# Side-chain swaps in a nanobody against a clostridial MmcQ-like protein

This site on the MmcQ-like protein from Clostridia posed a problem of mixed chemistry. Its helices and loops placed aromatic and aliphatic side chains among many carboxylates and an arginine, so a binder had to cover nonpolar surface without leaving charged groups cut off from water and unpaired.

Target sequence: MDLQKVRDYFLSKPGTVEDTPFRIPVPVFKVGDKMFGLINIHEPDKESINLKYPKDRIHDLRSVFAEIQPGYHMNKDNWNTVYLDGQLEEDFIFELIDISYDLVFKSLTKKKQKEISEMDI

Starting nanobody (VHH) sequence: EVQLVESGGGLVQPGRSLTLSCAASGFTVSEYAMGWYRQAPGKQRELVAAIYRTMLGYADSVKGRFTISRDNAKNSIYLQMNSLRPEDTALYYCARGDILTKTRDGNVWGQGTQVTVSS

A model of the two together, with the target as the first chain:
């Protein structure tokens, strides 16, 4: 999986801002000041992303896809680490990004949601 | 109207094989994540196999013994179950899954087909 394409896909979501933690170069992607994804590039040979996912479905997803594990350094009830070196297709990775974005976007205040939607002009 | 109809269940001896079928109508199976769930008496319903595009997933308990497949021309999915064991006894459901999509509508379920593995 091409990490540049993954980064570009994160940034394609409306209102997305990329941030870099102070001392560790881990790109974090936010909408409305809330994180919806990050890229784990400090682990060469085992690249992964962290994404939010609905709690009521997260165990089924993990039960059948070995590439999808409980979120590393995250709330394991609603965050996954998704490894990019397996069978998972690019379009599926992008759908997982969309799900994470939608969850975080919907958690924003109505004011922030409206402001972000109006940026599409 | 969206419908899923399972068939192929039955009573078999341990070590034998069965093939389950699921015919879909009202939607195209290749556009969705599809799966087989099972529920044994007194247990929670569990996902045992899933298919989405080129990706296949299996629960550890069935890996190497069960194979999920899709026939787009027949708008159907299948579960080939080999080396059946008594612990595979369950009601098996075909599902159009929401675990791999953006929808919030929940799974669409068939009526289920019983598989009983017994001497």
């Amino acid at each position: 999986m091409d990490l540049q394409k993954v980064r570009d896909y994160f940034l394609s979501k409306p209102g997305t801002v990329e941030d870099t933690p102070f001392r560790i170069p881990v790109p974090v992607f936010k909408v409305g000041d809330k994180m919806f994804g990050l890229i784990n590039i400090h682990e060469p040979d085992k690249e992964s992303i962290n994404l939010k996912y609905p709690k009521d479905r997260i165990h089924d997803l993990r039960s059948v896809f070995a590439e999808i594990q409980p979120g590393y350094h995250m709330n394991k009830d609603n965050w996954n680490t998704v490894y990019l070196d397996g069978q998972l297709e690019e379009d599926f990775i992008f759908e997982l990004i969309d799900i994470s974005y939608d969850l975080v976007f919907k958690s924003l205040t109505k004011k922030k949601q409206k402001e972000i939607s109006e940026m599409d002009i | 109207e969206v419908q899923l109809v399972e068939s192929g269940g039955g009573l078999v001896q341990p070590g034998r094989s069965l093939t389950l079928s699921c015919a879909a109508s009202g939607f195209t199976v290749s556009e969705y994540a599809m799966g087989w769930y099972r529920q044994a008496p007194g247990k929670q319903r569990e996902l045992v196999a899933a298919i989405y595009r080129t990706m296949l997933g299996y629960a550890d308990s069935v890996k190497g013994r069960f194979t999920i497949s899709r026939d787009n021309a027949k708008n159907s999915i299948y579960l080939q179950m080999n080396s059946l064991r008594p612990e595979d006894t369950a009601l098996y459901y075909c599902a159009r899954g929401d675990i791999l999509t953006k929808t919030r509508d929940g799974n669409v379920w068939g009526q289920g087909t019983q598989v009983t593995v017994s001497s």

All structures and outcomes here came from computation, and no affinity was measured. Residues were numbered sequentially along each chain rather than by an antibody scheme.

In the starting model, the binder's CDR2 loop lay against target Q87, L88, E89, F92 and E95. Its CDR3 loop reached target Y53, R57, D60, F65, F92 and D98, while its framework residues Y37 and L47 met the target around D60 and V64. Each mutant was made by swapping binder residues in the working design, the best-ranked sequence up to that point, and was compared with it.

## 1. M55K+Y58T+D98R

M55K+Y58T+D98R was predicted to destabilize the complex severely and was set aside. Binder M55 had rested against target Q87, L88, E89 and F92, binder D98 had formed a salt bridge with target R57, and binder Y58 had only grazed the surface. The mutant could not be placed reliably. A charge beside nonpolar residues and an arginine facing another arginine were both plausible liabilities, but their effects could not be separated.

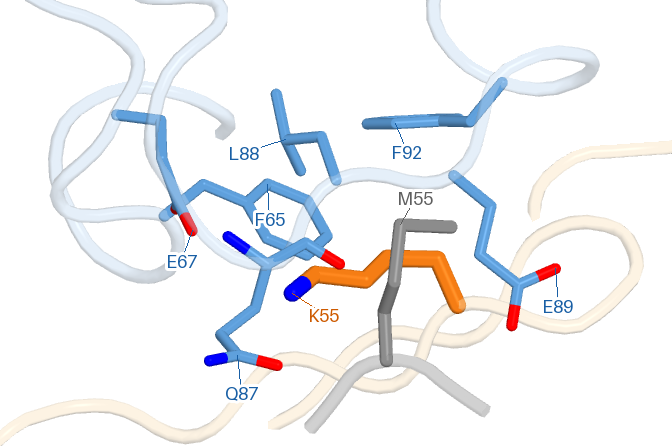
M55K is shown near target F65, E67, Q87, L88, E89 and F92, with the old side chain gray, the new one orange and target residues blue. Each close-up shows one of several predicted models, with close polar atoms joined by dashes; the text goes by what most predictions agree on, which may be fewer bonds.

## 2. L100R

L100R was predicted to be highly damaging, so the starting sequence remained the working design. Binder L100 had packed against the rings of target F65 and F92, and with arginine there the model gave no dependable binding geometry. In the starting arrangement, this aromatic patch probably offered a charged group little compensation for the water it would shed.

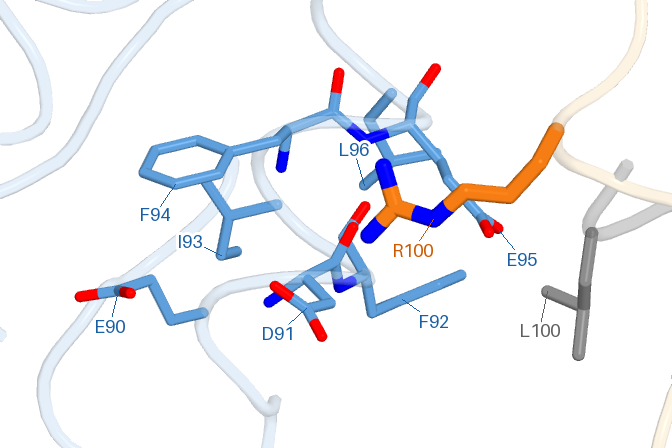
The L100R mutant is laid onto the earlier design's pose, near target F92, E95 and their neighbors.

## 3. Y52E+T54G+G57T

Strong destabilization was predicted for Y52E+T54G+G57T, which was not kept. Binder Y52 had lain against target F92 and E95 and hydrogen-bonded to the latter, binder T54 had hydrogen-bonded to target E89, and binder G57 had brushed target V64 and F65. No trustworthy pose emerged. Glutamate may have repelled the nearby target acids, and glycine removed a hydroxyl, but no single swap could be blamed.

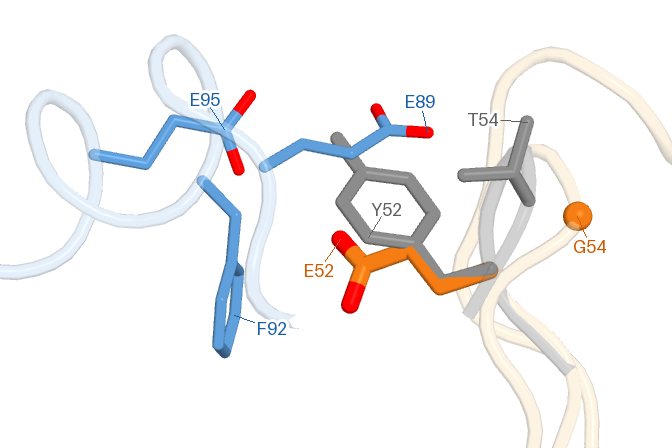
Y52E and T54G are shown near target E89, F92 and E95, with the mutant laid onto the earlier design's pose.

## 4. R104G

R104G was predicted to be tolerated, without enough difference to replace the working design. Binder R104 had sat close to the like charge of target R57, which glycine scarcely reached. Binder Y37, T101 and K102 gained contacts with target D60, R57 and D102, respectively. These apparently favorable changes did not explain the unchanged ranking.

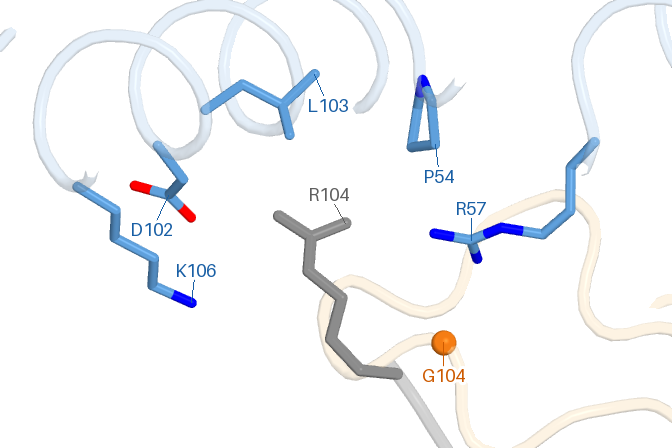
R104G is shown with target P54, R57, D102, L103 and K106.

## 5. R53S+L100R+T101S

R53S+L100R+T101S was predicted to stabilize the complex and became the working design. Binder R100 left the aromatic contacts of leucine, lay along target E95 and I99, and formed salt bridges with target E95 and D98. Binder I99 now packed on target F92 and E95, and binder M55 reached target F65. Binder S53 hydrogen-bonded to target E89 in place of the old salt bridge to target E95, while binder S101 stayed marginal. Losses included the salt bridge from binder D98 to target R57.

Because L100R alone had been damaging, its effect evidently depended on one or both accompanying swaps. These may have let arginine reach the acids while other side chains covered the aromatic rings.

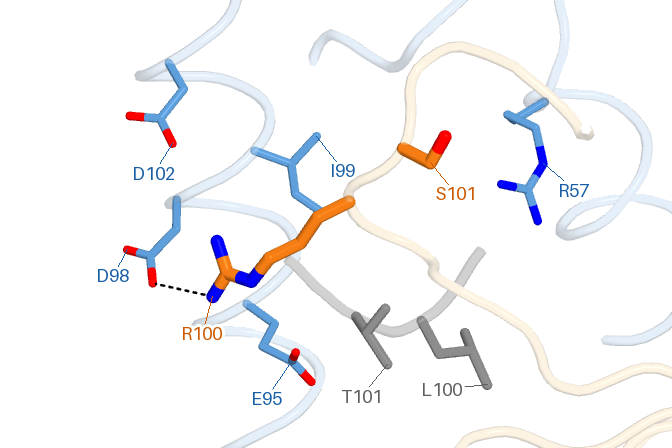
L100R and T101S are shown near target R57, E95, D98, I99 and D102, with the old binder laid onto the new pose.

## 6. R104D

R104D was predicted to destabilize the complex greatly and was dropped. In the new working design, binder R104 had formed a salt bridge with target D60, whereas aspartate made only glancing contact with target R57. Binder M55 also lost target F65. Since glycine had been tolerated in the earlier background, the penalty probably reflected the loss of a newly formed ion pair, an acid placed near target D60, or both.

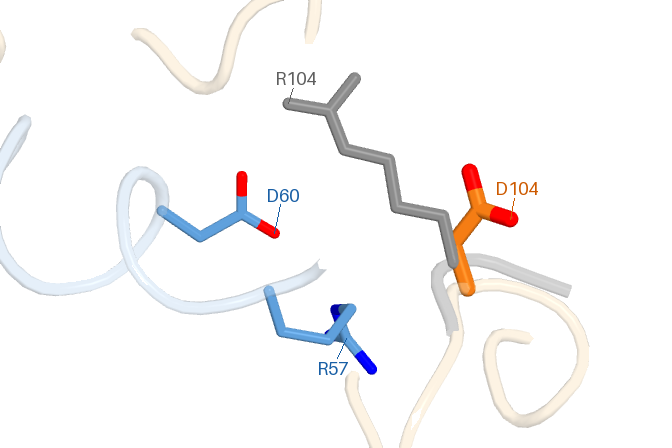
R104D is shown with target R57 and D60.

## 7. T54E

The prediction for T54E was neutral, and threonine was retained. Binder E54 kept the backbone hydrogen bond to target E89 but lost the side-chain one, and binder M55 slipped off target F65. Tolerance of an acid beside another acid suggested that the backbone contact mattered more here than the side chain.

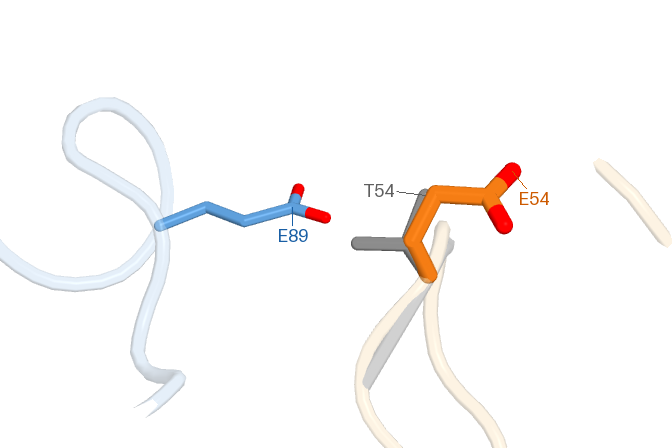
T54E is shown with target E89.

## 8. M55L

M55L was predicted to be severely damaging, and methionine stayed. Binder M55 had nestled among target F65, Q87, L88, E89 and F92, but the leucine mutant had no reliable placement. Both residues are nonpolar, so shape was the likelier cause: the flexible, unbranched methionine may have fitted where a forked side chain could not.

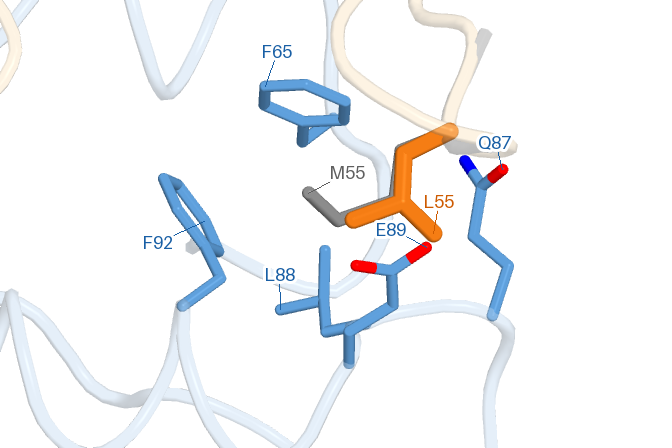
The M55L mutant is laid onto the earlier design's pose, among target F65, Q87, L88, E89 and F92.

## 9. D98E+R100W+T103E

D98E+R100W+T103E was predicted to destabilize the complex and was not carried forward. Binder W100 packed against target L61 and F92 and made a backbone hydrogen bond to target Y53, but the arginine's salt bridges were gone. Binder positions 98 and 103 lost their backbone hydrogen bonds to target R57, and binder R104 lost its pairing with target D60. The new nonpolar contact apparently did not repay these combined polar losses.

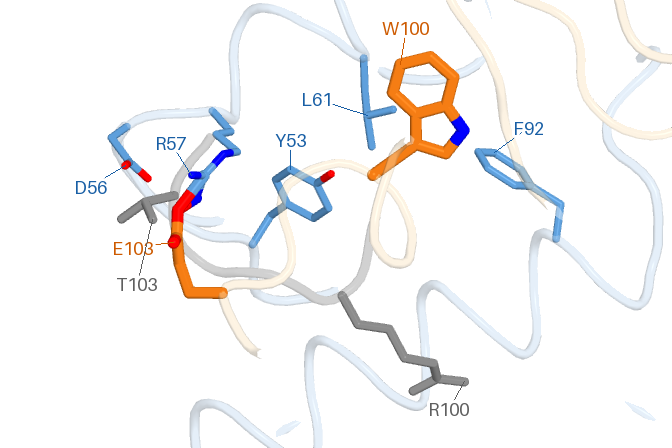
R100W and T103E are shown near target Y53, D56, R57, L61 and F92, with the old binder laid onto the new pose.

## 10. Y52W+G57I+S101N

Heavy damage was predicted for Y52W+G57I+S101N, leaving the working design unchanged. Binder Y52 had engaged target F92 and E95, while binder G57 and S101 had made only faint contact. The mutant's pose was too uncertain to interpret. Losing the tyrosine hydroxyl or crowding target V64 and F65 with isoleucine could have contributed, although neither swap was tested alone.

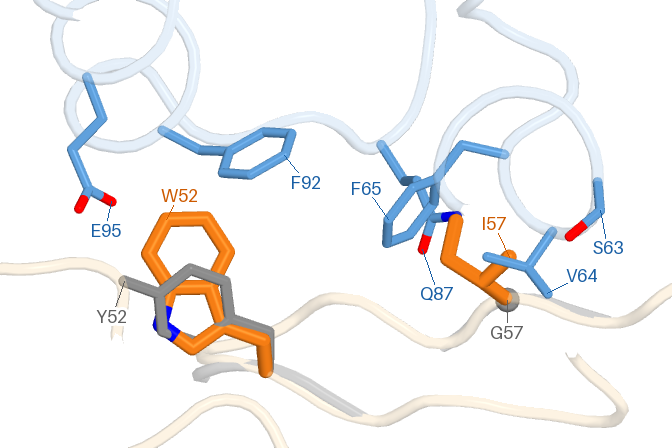
Y52W and G57I are shown near target V64, F65, F92 and E95, with the mutant laid onto the earlier design's pose.

## 11. I99L

I99L was predicted to be advantageous and entered the working design. Binder L99 kept the backbone hydrogen bond to target Y53 and the packing against target F92, but gave up isoleucine's contacts with target E95 and I99. Binder R100 gained a salt bridge to target D102, while binder M55 lost target F65. Moving the side-chain branch away from the backbone may have helped the loop present its arginine to the acidic helix.

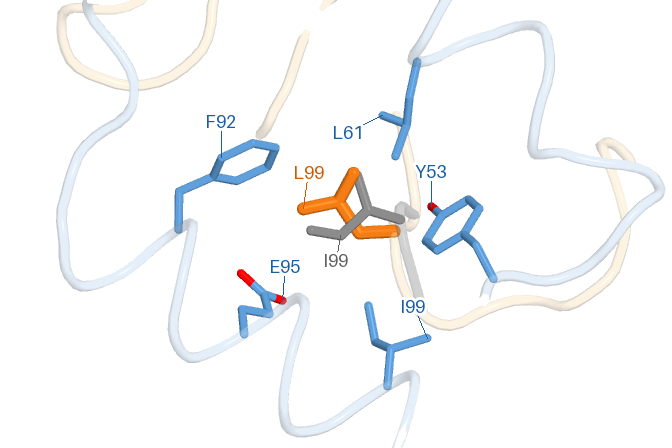
I99L is shown with target Y53, L61, F92, E95 and I99.

## 12. G97I

G97I was predicted to stabilize the complex and was carried forward. Binder G97 had made no consistent target contact, and isoleucine only skimmed target R57, so the contacts did not explain the gain. One possibility was that replacing flexible glycine restrained the base of CDR3.

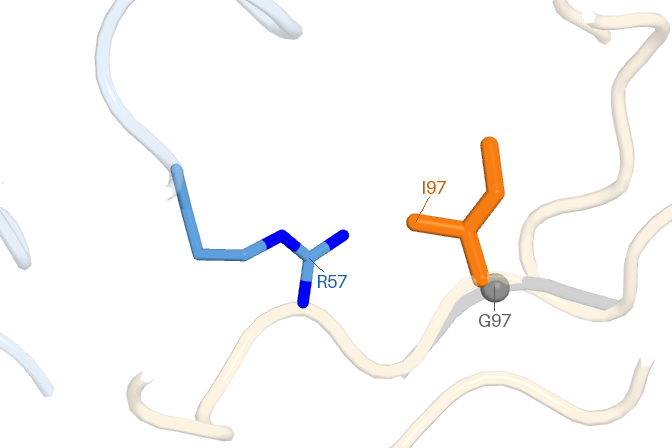
G97I is shown with target R57.

## 13. T103D

T103D left predicted stability essentially unchanged and was not adopted. Both residues made a backbone hydrogen bond to target R57, although binder R104 no longer packed against that arginine in the mutant. The added carboxylate formed no salt bridge, consistent with a position that acted mainly through its backbone.

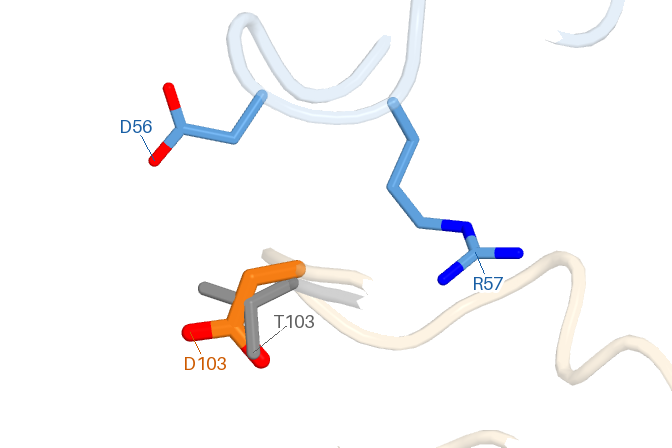
T103D is shown with target D56 and R57.

## 14. L99V

L99V was predicted to be tolerated, and the working design kept leucine. Binder V99 preserved the backbone hydrogen bond to target Y53 and the contact with target F92. It also reached target E95, and binder M55 regained target F65, without net benefit. Valine branches at the same carbon as isoleucine, so branching alone could not account for leucine's earlier advantage.

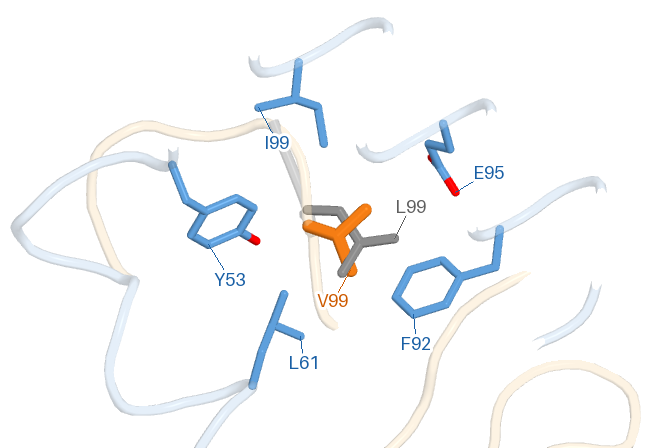
L99V is shown with target Y53, L61, F92, E95 and I99.

## 15. M55R+A59L+K102V

M55R+A59L+K102V was predicted to be damaging and was set aside. Binder R55 lay against target F65, Q87 and L88 and paired with target E67, but lacked methionine's contacts with target E89 and F92. Backbone hydrogen bonds from binder L47 to target S63 and from binder L56 to target Q87 also disappeared. Binder positions 59 and 102 remained peripheral, which made disturbed packing around position 55 a plausible but unisolated cause.

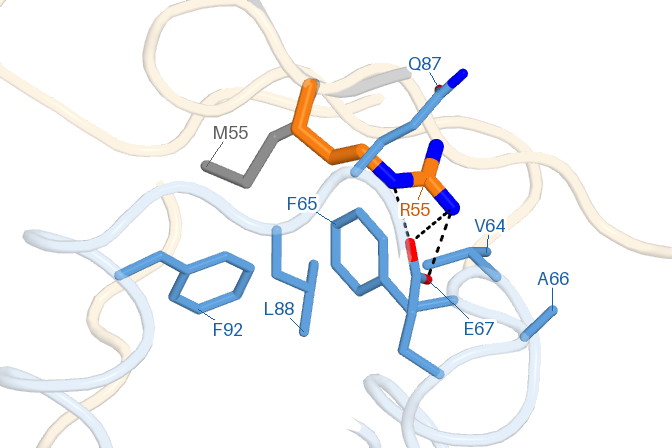
M55R is shown with target F65, E67, Q87, L88, F92 and their neighbors.

## 16. L56K

No appreciable change was predicted for L56K, so leucine remained. Binder K56 made the same backbone hydrogen bond to target Q87, and binder T54 gained packing against target E89. A main-chain interaction probably explained why such different side chains served equally well.

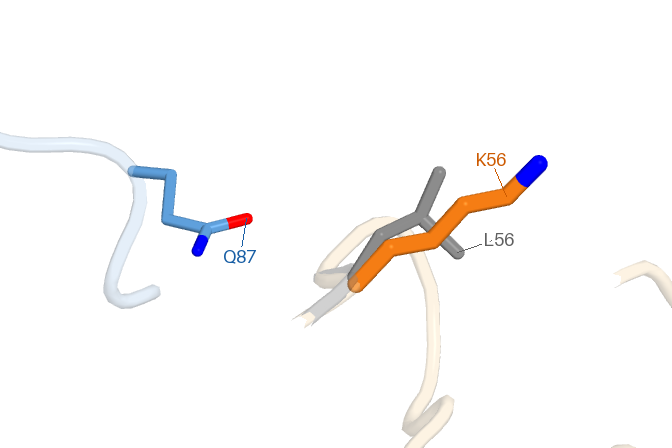
L56K is shown with target Q87.

## 17. K102I

K102I was predicted to be neutral and was not retained. Binder K102 had hovered at the edge of target P54, D56 and R57, whereas isoleucine settled against the proline. This small nonpolar contact at the rim appeared to add little.

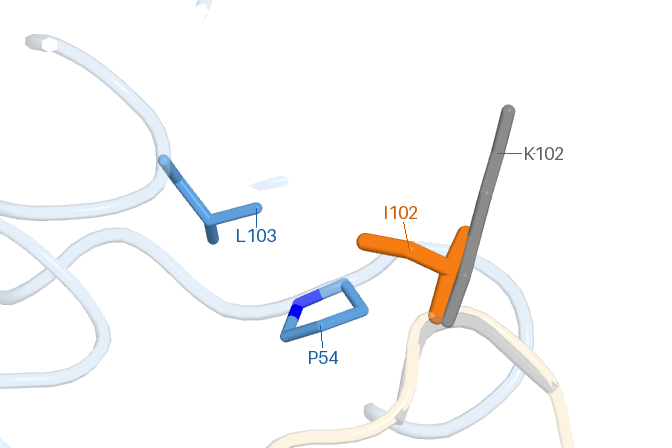
K102I is shown with target P54 and L103.

## 18. Y58L

Y58L was predicted to be tolerated, with no gain over the working design, which kept tyrosine. The hydrogen bond between the main chains of binder residue 58 and target V64 persisted, and binder T54 added packing against target E89. The aromatic ring therefore seemed dispensable.

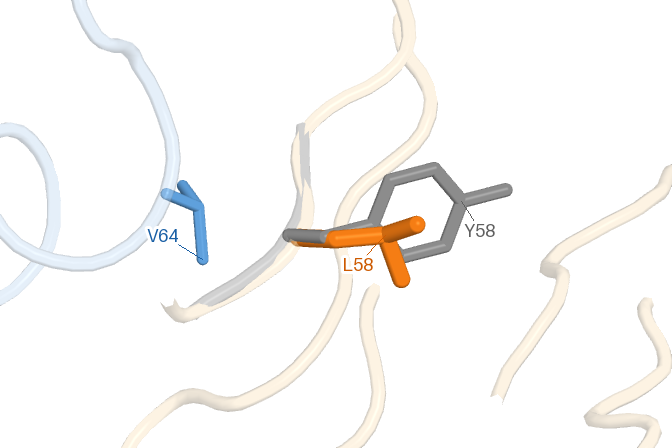
Y58L is shown with target V64.

## 19. N107W

N107W was predicted to destabilize the complex, and asparagine was kept. Binder N107 had hydrogen-bonded to target R57, whereas tryptophan only packed against it. Binder Y37 and R104 lost packing on target D60 and R57, respectively, and binder L47 lost its backbone hydrogen bond to target S63. The bulky ring may have shifted this part of the interface, at a cost that new contacts from binder M55, S101 and K102 did not offset.

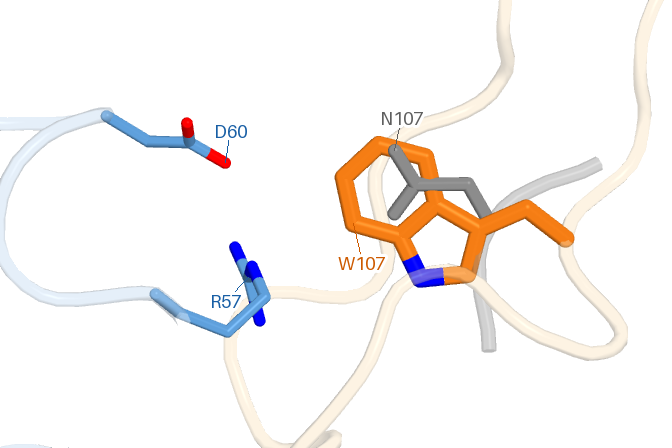
N107W is shown with target R57 and D60.

## The final design and the preferences of the site

The best-ranked design was mutant 12, which carried R53S+G97I+I99L+L100R+T101S relative to the start. It was predicted to form a far more stable complex than the starting nanobody, and its interface was modelled with confidence.

Final sequence: EVQLVESGGGLVQPGRSLTLSCAASGFTVSEYAMGWYRQAPGKQRELVAAIYSTMLGYADSVKGRFTISRDNAKNSIYLQMNSLRPEDTALYYCARIDLRSKTRDGNVWGQGTQVTVSS

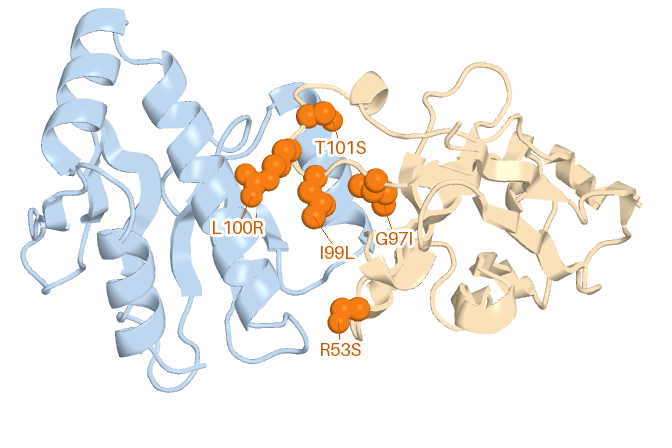
The whole final complex is shown with the target pale blue, the binder pale orange and the side chains that differ from the start as orange spheres.

The predictions favored a closely fitted nonpolar center around target F92. On the binder, this meant flexible methionine at 55, leucine or valine at 99, and tyrosine at 52, which also hydrogen-bonded to target E95 but was never varied alone. Around that center they favored binder arginines within reach of target acids: R104 toward target D60, and R100 toward target D98 and D102. Binder R100 was favorable only in the company of S53 and S101. Isoleucine was preferred to glycine at binder position 97, despite little direct contact.

Hydrogen bonds completed the modelled interface, with binder S53 and T54 meeting target E89, binder Y37 meeting target D60, and small polar binder residues S101 and N107 meeting target R57. Binder positions 54, 56, 58 and 103, which kept their backbone bonds when swapped, each tolerated a different side chain, as did the peripheral position 102.

The predictions argued against leucine at binder position 55, aspartate at 104, tryptophan at 107, and arginine at 100 without its accompanying swaps. With less certainty, because the swaps came in groups, they also disfavored a positive charge at 55, replacement of Y52 or D98, larger residues at 57, and trading the salt bridges of binder R100 for aromatic bulk.